How does a small helical protein get a grip on a surface where acidic side chains crowd around exposed hydrophobic ones? Carboxylates are costly to take out of water, yet covering their nonpolar neighbours means coming close to them. That is the problem at this site on a type 1 glutamine amidotransferase.

The target sequence: MTSETESERLEGTRVGVSLAPEGTEEVEFTEPNQAVSDAGARVDVLGVETGEADTVNDDLDPGDTYEVERSLSEVSPDEYDALIVPGGTVDADKLRVDDDAVELLREHVAADRPVGVICHGPWTLVEADVVDGRTLTSYPSPRIDVHNAGGEWVDEEVVTDGGVVSSRNPDDLPAFCETIVEEFAAGAE

The starting minibinder, 65 residues long: SAEDNMNPKEKREFQYLMGKRKVLKQQIAAIEEAGGDENAELYKYLKEQAEIVKLKLIGMIMYHR

A model of the two together, with the target as the first chain:
Amino acid sequence: MTSETESERLEGTRVGVSLAPEGTEEVEFTEPNQAVSDAGARVDVLGVETGEADTVNDDLDPGDTYEVERSLSEVSPDEYDALIVPGGTVDADKLRVDDDAVELLREHVAADRPVGVICHGPWTLVEADVVDGRTLTSYPSPRIDVHNAGGEWVDEEVVTDGGVVSSRNPDDLPAFCETIVEEFAAGAE
Amino acid sequence: SAEDNMNPKEKREFQYLMGKRKVLKQQIAAIEEAGGDENAELYKYLKEQAEIVKLKLIGMIMYHR
Repeated sequence: MTSETESERLEGTRVGVSLAPEGTEEVEFTEPNQAVSDAGARVDVLGVETGEADTVNDDLDPGDTYEVERSLSEVSPDEYDALIVPGGTVDADKLRVDDDAVELLREHVAADRPVGVICHGPWTLVEADVVDGRTLTSYPSPRIDVHNAGGEWVDEEVVTDGGVVSSRNPDDLPAFCETIVEEFAAGAE
Repeated sequence: SAEDNMNPKEKREFQYLMGKRKVLKQQIAAIEEAGGDENAELYKYLKEQAEIVKLKLIGMIMYHR
């Protein structure tokens, strides 16, 4: 049996990862999930309904299917120390209109608990109305939405603002994954 | 599927764009495999075109689901 990860920085940390039923950019789920798991976190995959989530690569090419362990409607904000919101245009568009996904993220950020959002994932932060006064990044297309919601959008591979970690696309994943492990560990203290 | 909800003209456009995307991705991959910064202008252009085609395809999918 494999022991704990190379790092135990997130031992005792519970992380939620929210997925839509389809459209998630696969590596924006699998790599952050692996990174926090390797650091000792316990990760639950949350979704609109339990069952399967279909992923994509480059927004359109079929990726693998992953199990959704818990429904977003069944969880309370207090169950998770940190949240990850992967991207994918279709994934993010579906999540930002899911009241449970939006409310979980809103309450989480309001409680100053760390979150990582990547690609189109920041659309859910915009919908939760928690970006005013913050600096963040994203895929280019949400830029105007961030601006209109009162945020400052910058073109950087990773941005941290008060425990909110944001990145743009799969090329940013090394920096994103390293940064969320650091921020989630700091938030756990 | 979204394609099943498209009329014949929309299906032809969708299929055309899927084919165009495939060719653009092959061209991009060839430049990446070669590793040449000498093709920076062409690479940037192809990446921009692939993005435009991708966004058109996503728009068609989202409209018809």

The binder meets the site with two helices. We compare each mutant with the incumbent, the best design so far, and every substitution is in the binder. All structures and effects on binding are computed, reflecting a prediction of the interface rather than a measurement.

## Positions 21 and 51

R21F+E51V is predicted to weaken binding greatly. On the binder's first helix, R21 forms salt bridges with target D58 and D61 and lies against L60. On its second, E51 touches and hydrogen-bonds to target Y139. Neither replacement can supply these polar interactions, which may be why the mutant cannot be placed reliably.

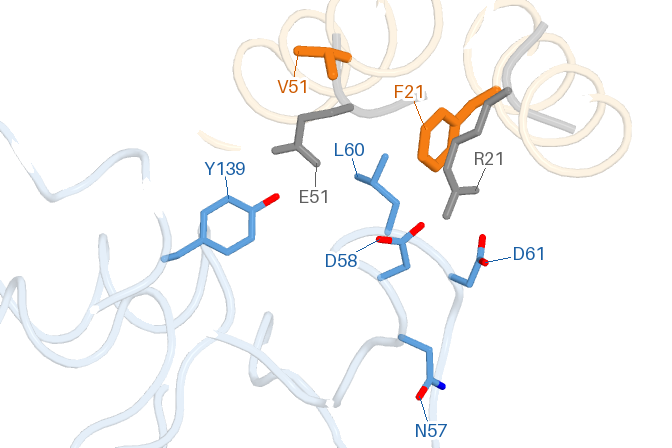
R21F+E51V near target D58, L60, D61 and Y139, with old side chains gray, new ones orange and target residues blue. Dashes in these pictures mark polar contacts in a single prediction; the description keeps to bonds found in a majority of the models.

## Positions 51 and 54

E51I+K54L comes out far behind in the prediction. Binder K54 normally stretches across target D58, D59 and L60, pairing with the aspartates and hydrogen-bonding to Y139. Leucine keeps hydrocarbon bulk but lacks the charged tip, while isoleucine removes the carboxylate at 51. No dependable complex emerges.

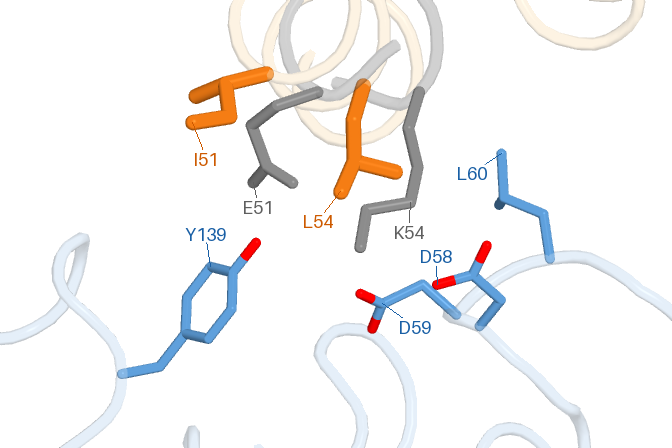
E51I+K54L with target D58, D59, L60 and Y139.

## Positions 57 and 62

L57I+M62L is predicted to strengthen binding, and both substitutions enter the incumbent. Binder I57 rests on target L60, as the leucine did. L62 keeps methionine's contact with target D93 and also reaches V90, while binder R21 gains a hydrogen bond to the backbone of target D58. Covering the valine is a plausible benefit, although neither substitution is tested alone.

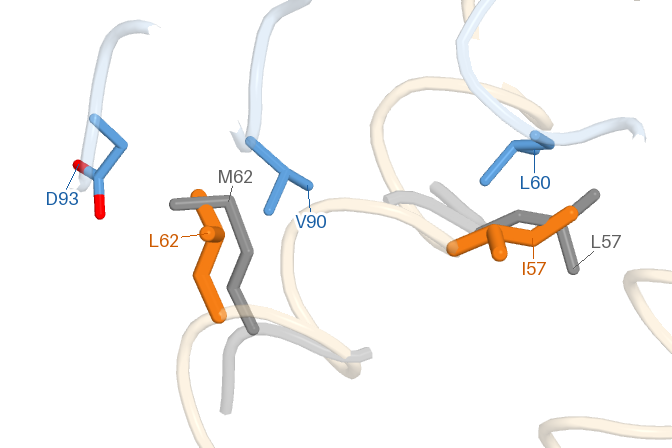
L57I+M62L beside target L60, V90 and D93.

## Positions 58 and 62

With I58T+L62K, predicted binding weakens sharply. Binder I58 sits against target D59, L60 and T89, one helical turn from binder L62. Making both positions more polar probably spoils a nonpolar stripe on the helix, but the mutant's placement is too uncertain to show this.

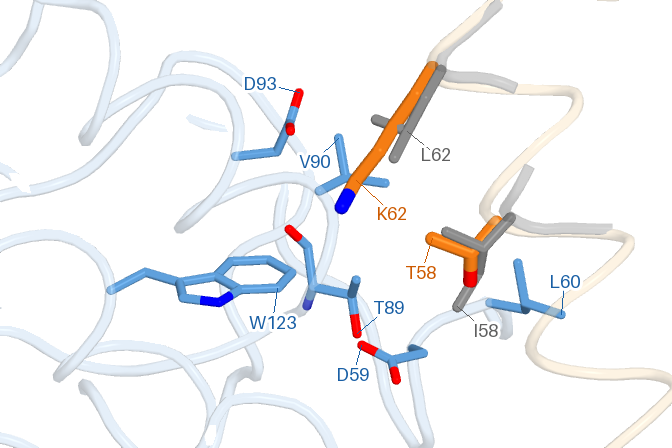
I58T+L62K laid onto the incumbent's pose, with target D59, L60, T89, V90 and D93.

## Alanine at 58

I58A alone falls far behind in the prediction. Alanine still touches target T89 but no longer reaches D59 or L60, and binder K54 loses its salt bridge to target D59. Here we can assign the cost to one substitution. Bulk at 58 seems both to cover the target and to help position the neighbouring lysine.

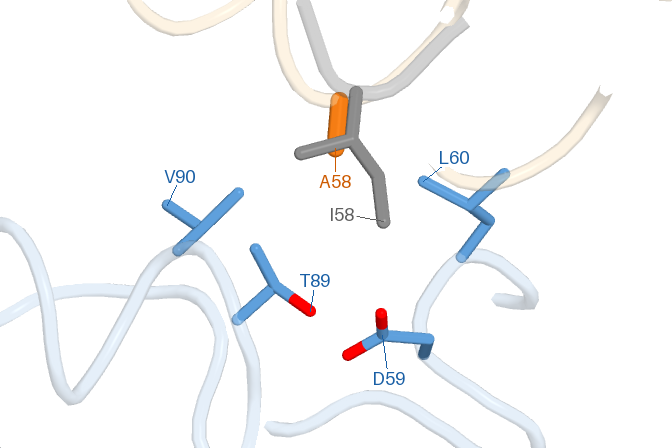
I58A among target D59, L60, T89 and V90.

## Aromatics at 21 and 51

R21Y+E51F is predicted to weaken binding by a wide margin. Tyrosine retains contact with target L60 but gives up arginine's bonds to D58 and D61, and phenylalanine finds no lasting partner. Binder I61 now meets target V90, while binder K54 loses its packing against target D58. Rings appear to be poor replacements for this pair of charged side chains.

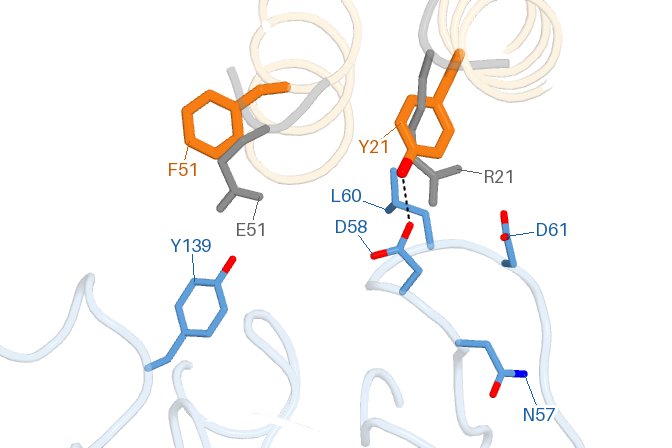
R21Y+E51F with target D58, L60, D61 and Y139.

## Tyrosine at 58, leucine at 65

The prediction puts I58Y+R65L far behind. Binder R65, at the chain's end, lies near the similarly charged target K94, so removing its charge could be useful. Tyrosine, however, may be too large for the space isoleucine occupies. Without a trustworthy model of this complex, both ideas remain conjecture.

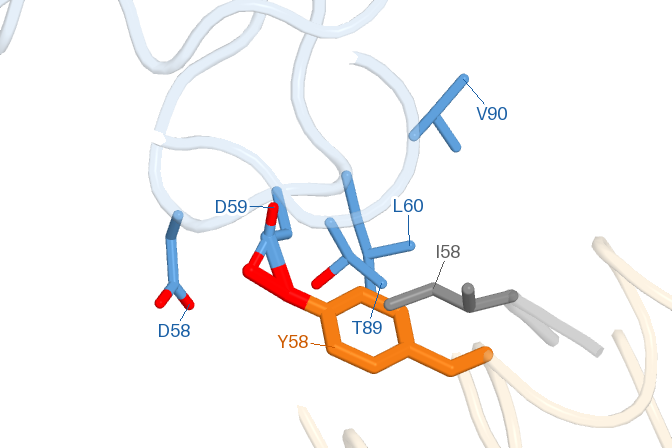
I58Y beside target D58, D59, L60, T89 and V90.

## Positions 54 and 62

K54E+L62V is predicted to weaken binding severely. Glutamate puts a negative charge where lysine paired with target D58 and D59, and valine shortens the side chain that reached target V90 and D93. Repulsion and lost packing are both reasonable suspects, though the binder settles into no convincing position.

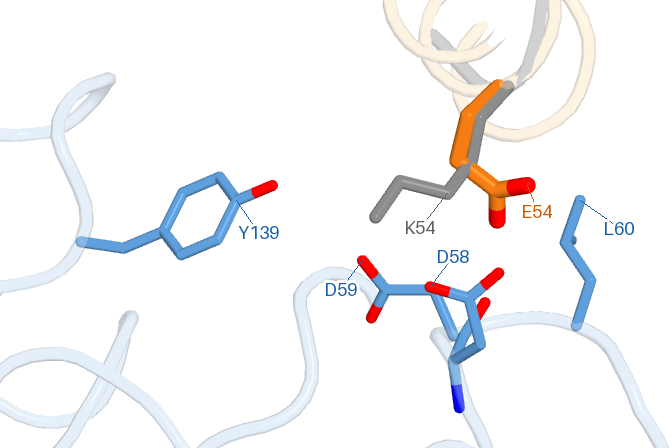
K54E superimposed on the incumbent's pose, with target D58, D59, L60 and Y139.

## Positions 21 and 62

R21P+L62F also comes out far behind in the prediction. Proline cannot replace arginine's salt bridges to target D58 and D61, and with no backbone amide hydrogen it tends to disrupt helices. Phenylalanine adds bulk at the position facing target V90. The modelled arrangement is too doubtful to separate these effects.

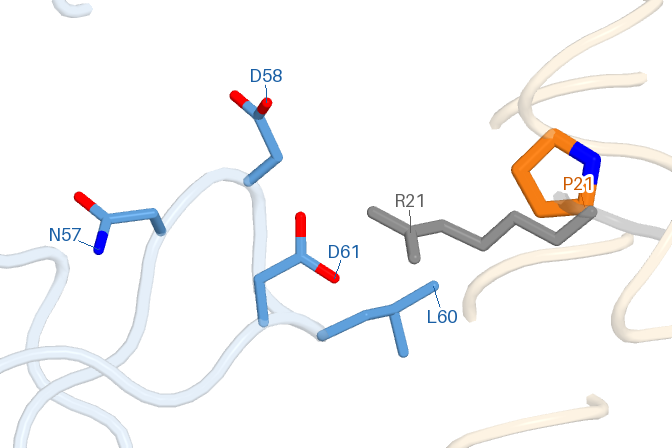
R21P near target N57, D58, L60 and D61.

## Positions 25 and 54

For K25G+K54R, the computed result is much weaker binding. Binder K25 shares target D58 and D61 with binder R21; glycine removes that charge and can loosen the helix. Arginine preserves the charge at 54 but changes its reach and shape. With no reliable structure and two simultaneous changes, we cannot judge arginine by itself.

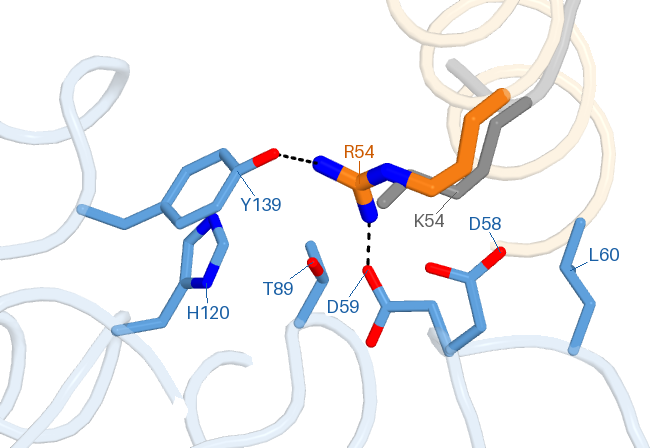
K54R with target D58, D59, L60, T89, H120 and Y139.

## Glutamine at 54

K54Q is predicted to weaken binding. Glutamine stays against target L60 but loses lysine's packing and salt bridges with D58 and D59. The hydrogen bond from binder E51 to target Y139 disappears too. This single substitution suggests that polarity alone is insufficient here, and that the acidic loop prefers a positive partner.

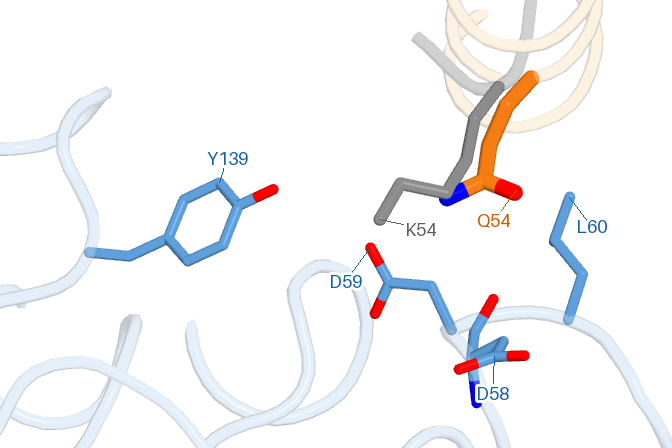
K54Q beside target D58, D59, L60 and Y139.

## Acids at 58 and 65

I58E+R65D comes out behind in the prediction. Binder E58 hydrogen-bonds to target T89, but leaves L60 and brings its charge close to D59. Binder D65 forms a salt bridge with target K94, but also approaches the acidic target E22. Each acid thus acquires both a partner and an unfavourable neighbour. The new bonds may explain why the setback is smaller than for alanine at 58.

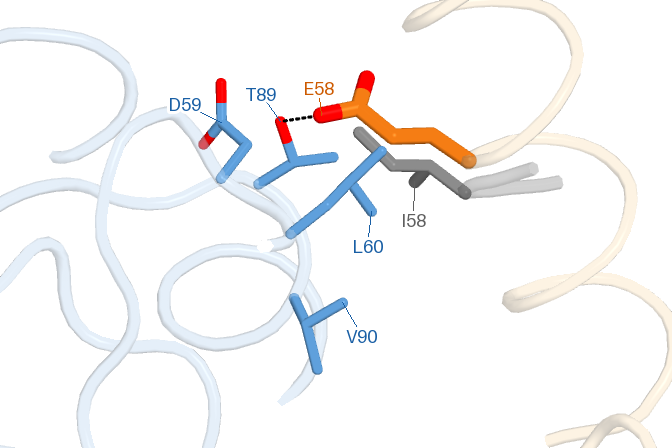
I58E among target D59, L60, T89 and V90.

## Glutamines at 55 and 65

L55Q+R65Q comes out ahead in the prediction, and we carry both substitutions forward. Binder Q65 hydrogen-bonds to target K94, where arginine had placed one positive charge beside another. Binder Q55 only grazes target Y139, whereas the leucine had no consistent contact. Relief of repulsion is an attractive explanation, but a contribution from 55 cannot be excluded.

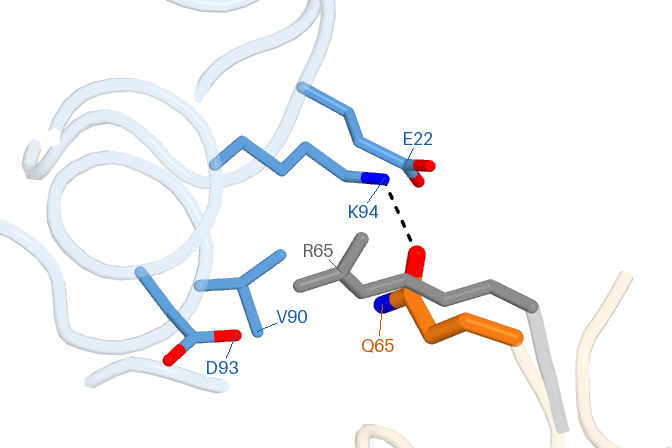
R65Q with target E22, V90, D93 and K94.

## Leucine at 58

I58L is predicted to strengthen binding and joins the incumbent. Leucine touches the same target residues, D59, L60 and T89, while binder Q65 shifts its hydrogen bond from target K94 to D93. These contacts do not clearly explain the gain. Moving the branch one carbon away from the backbone may improve the fit, and leucine generally suits helices better.

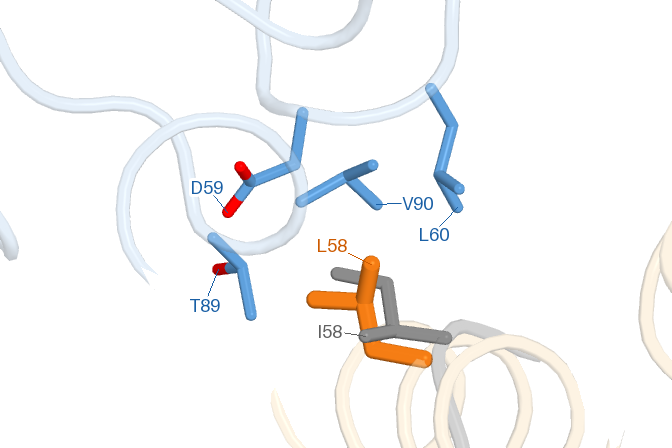
I58L beside target D59, L60, T89 and V90.

## Aspartate at 21, isoleucine at 51

Predicted binding weakens greatly with R21D+E51I. Binder D21 loses arginine's bonds to target D58 and D61 and merely brushes L60; binder I51 only skims target Y139 and P140. Elsewhere, binder K54 loses its bonds to target D59 and Y139, and binder Q65 its bond to target D93. The disturbance seems to spread along the interface.

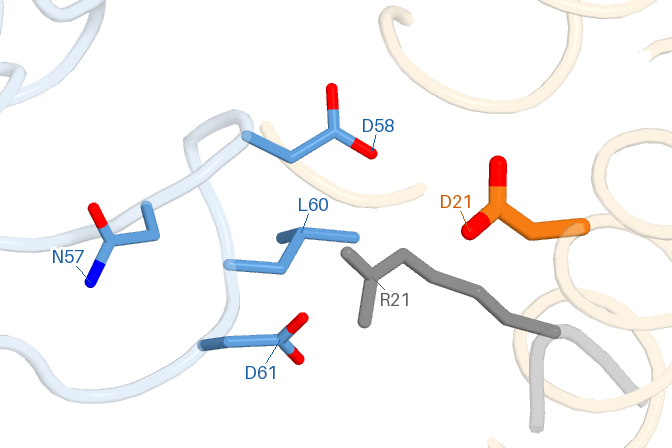
R21D near target N57, D58, L60 and D61.

## Positions 21 and 58

R21A+L58T lands far behind in the prediction. Alanine removes the charge facing target D58 and D61, and threonine offers less nonpolar surface to target L60 and T89. Each helix presumably loses an anchor, although no well-defined complex is available to inspect.

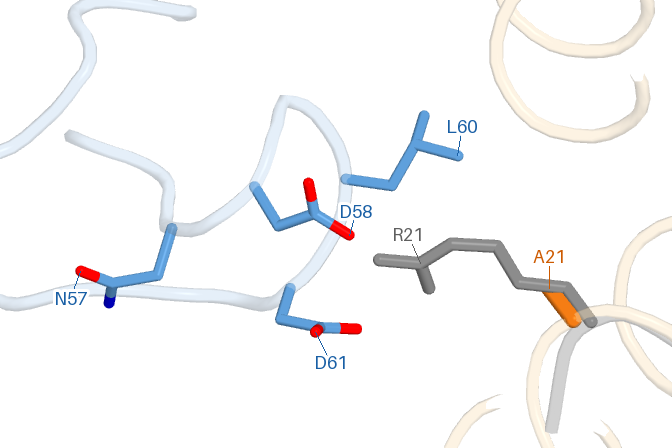
R21A placed on the incumbent's pose, with target N57, D58, L60 and D61.

## Isoleucine at 58, asparagine at 65

L58I+Q65N is predicted to weaken binding. Isoleucine keeps the same target neighbours but reverses a substitution that helped on its own. Asparagine, one methylene shorter than glutamine, loses the hydrogen bond to target D93 and makes only glancing contact with E22, V90 and K94. Both changes may contribute.

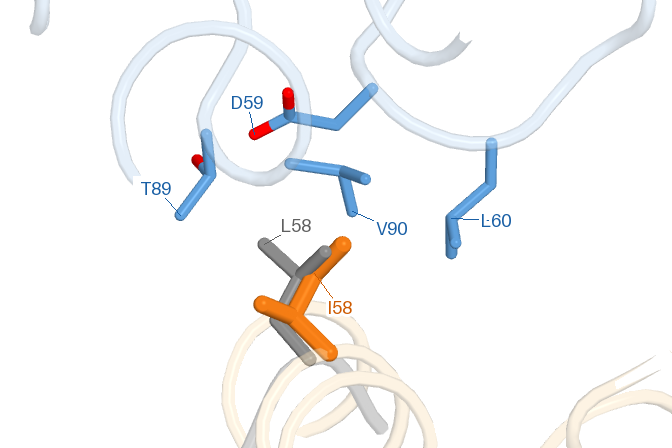
L58I with target D59, L60, T89 and V90.

## What this target asks of a binder

The best design of the series carries L55Q+L57I+I58L+M62L+R65Q. It comes out far ahead of the start in the prediction, with a confidently modelled interface.

Its sequence: SAEDNMNPKEKREFQYLMGKRKVLKQQIAAIEEAGGDENAELYKYLKEQAEIVKQKILGMILYHQ

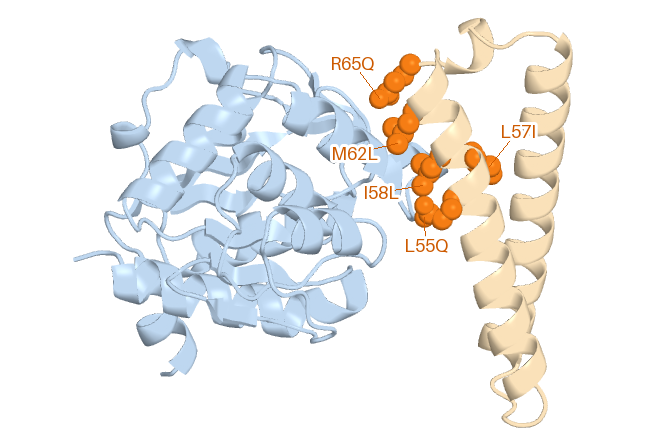
The whole final complex, with the target pale blue, the binder pale orange and side chains that differ from the start as orange spheres.

The predictions favor long, positive side chains facing the target's acidic stretch: binder R21 and K25 for target D58 and D61, and binder K54 for target D58 and D59. The hydrocarbon stems of R21 and K54 also cover target L60, so one side chain answers both kinds of chemistry. Binder E51 supplies a hydrogen bond to target Y139. Of these binder positions, only 54 is tested alone.

Alongside those charges, the predictions favor medium-sized aliphatic residues: binder I57 against target L60, binder L58 across target D59, L60 and T89, and binder L62 against target V90 and D93. The evidence is clearest at 58, where leucine outranks isoleucine and alanine trails far behind. At the edge, they favor neutral glutamines at 55 and 65, judged as a pair, with Q65 able to reach target D93 or K94.

They argue against neutralizing or reversing the positive charges that face the aspartates, and against shrinking position 58. With the caution due to paired substitutions, they also discourage polar or aromatic residues at 58, hydrophobic replacements for E51, and proline or glycine at the first helix's contact positions.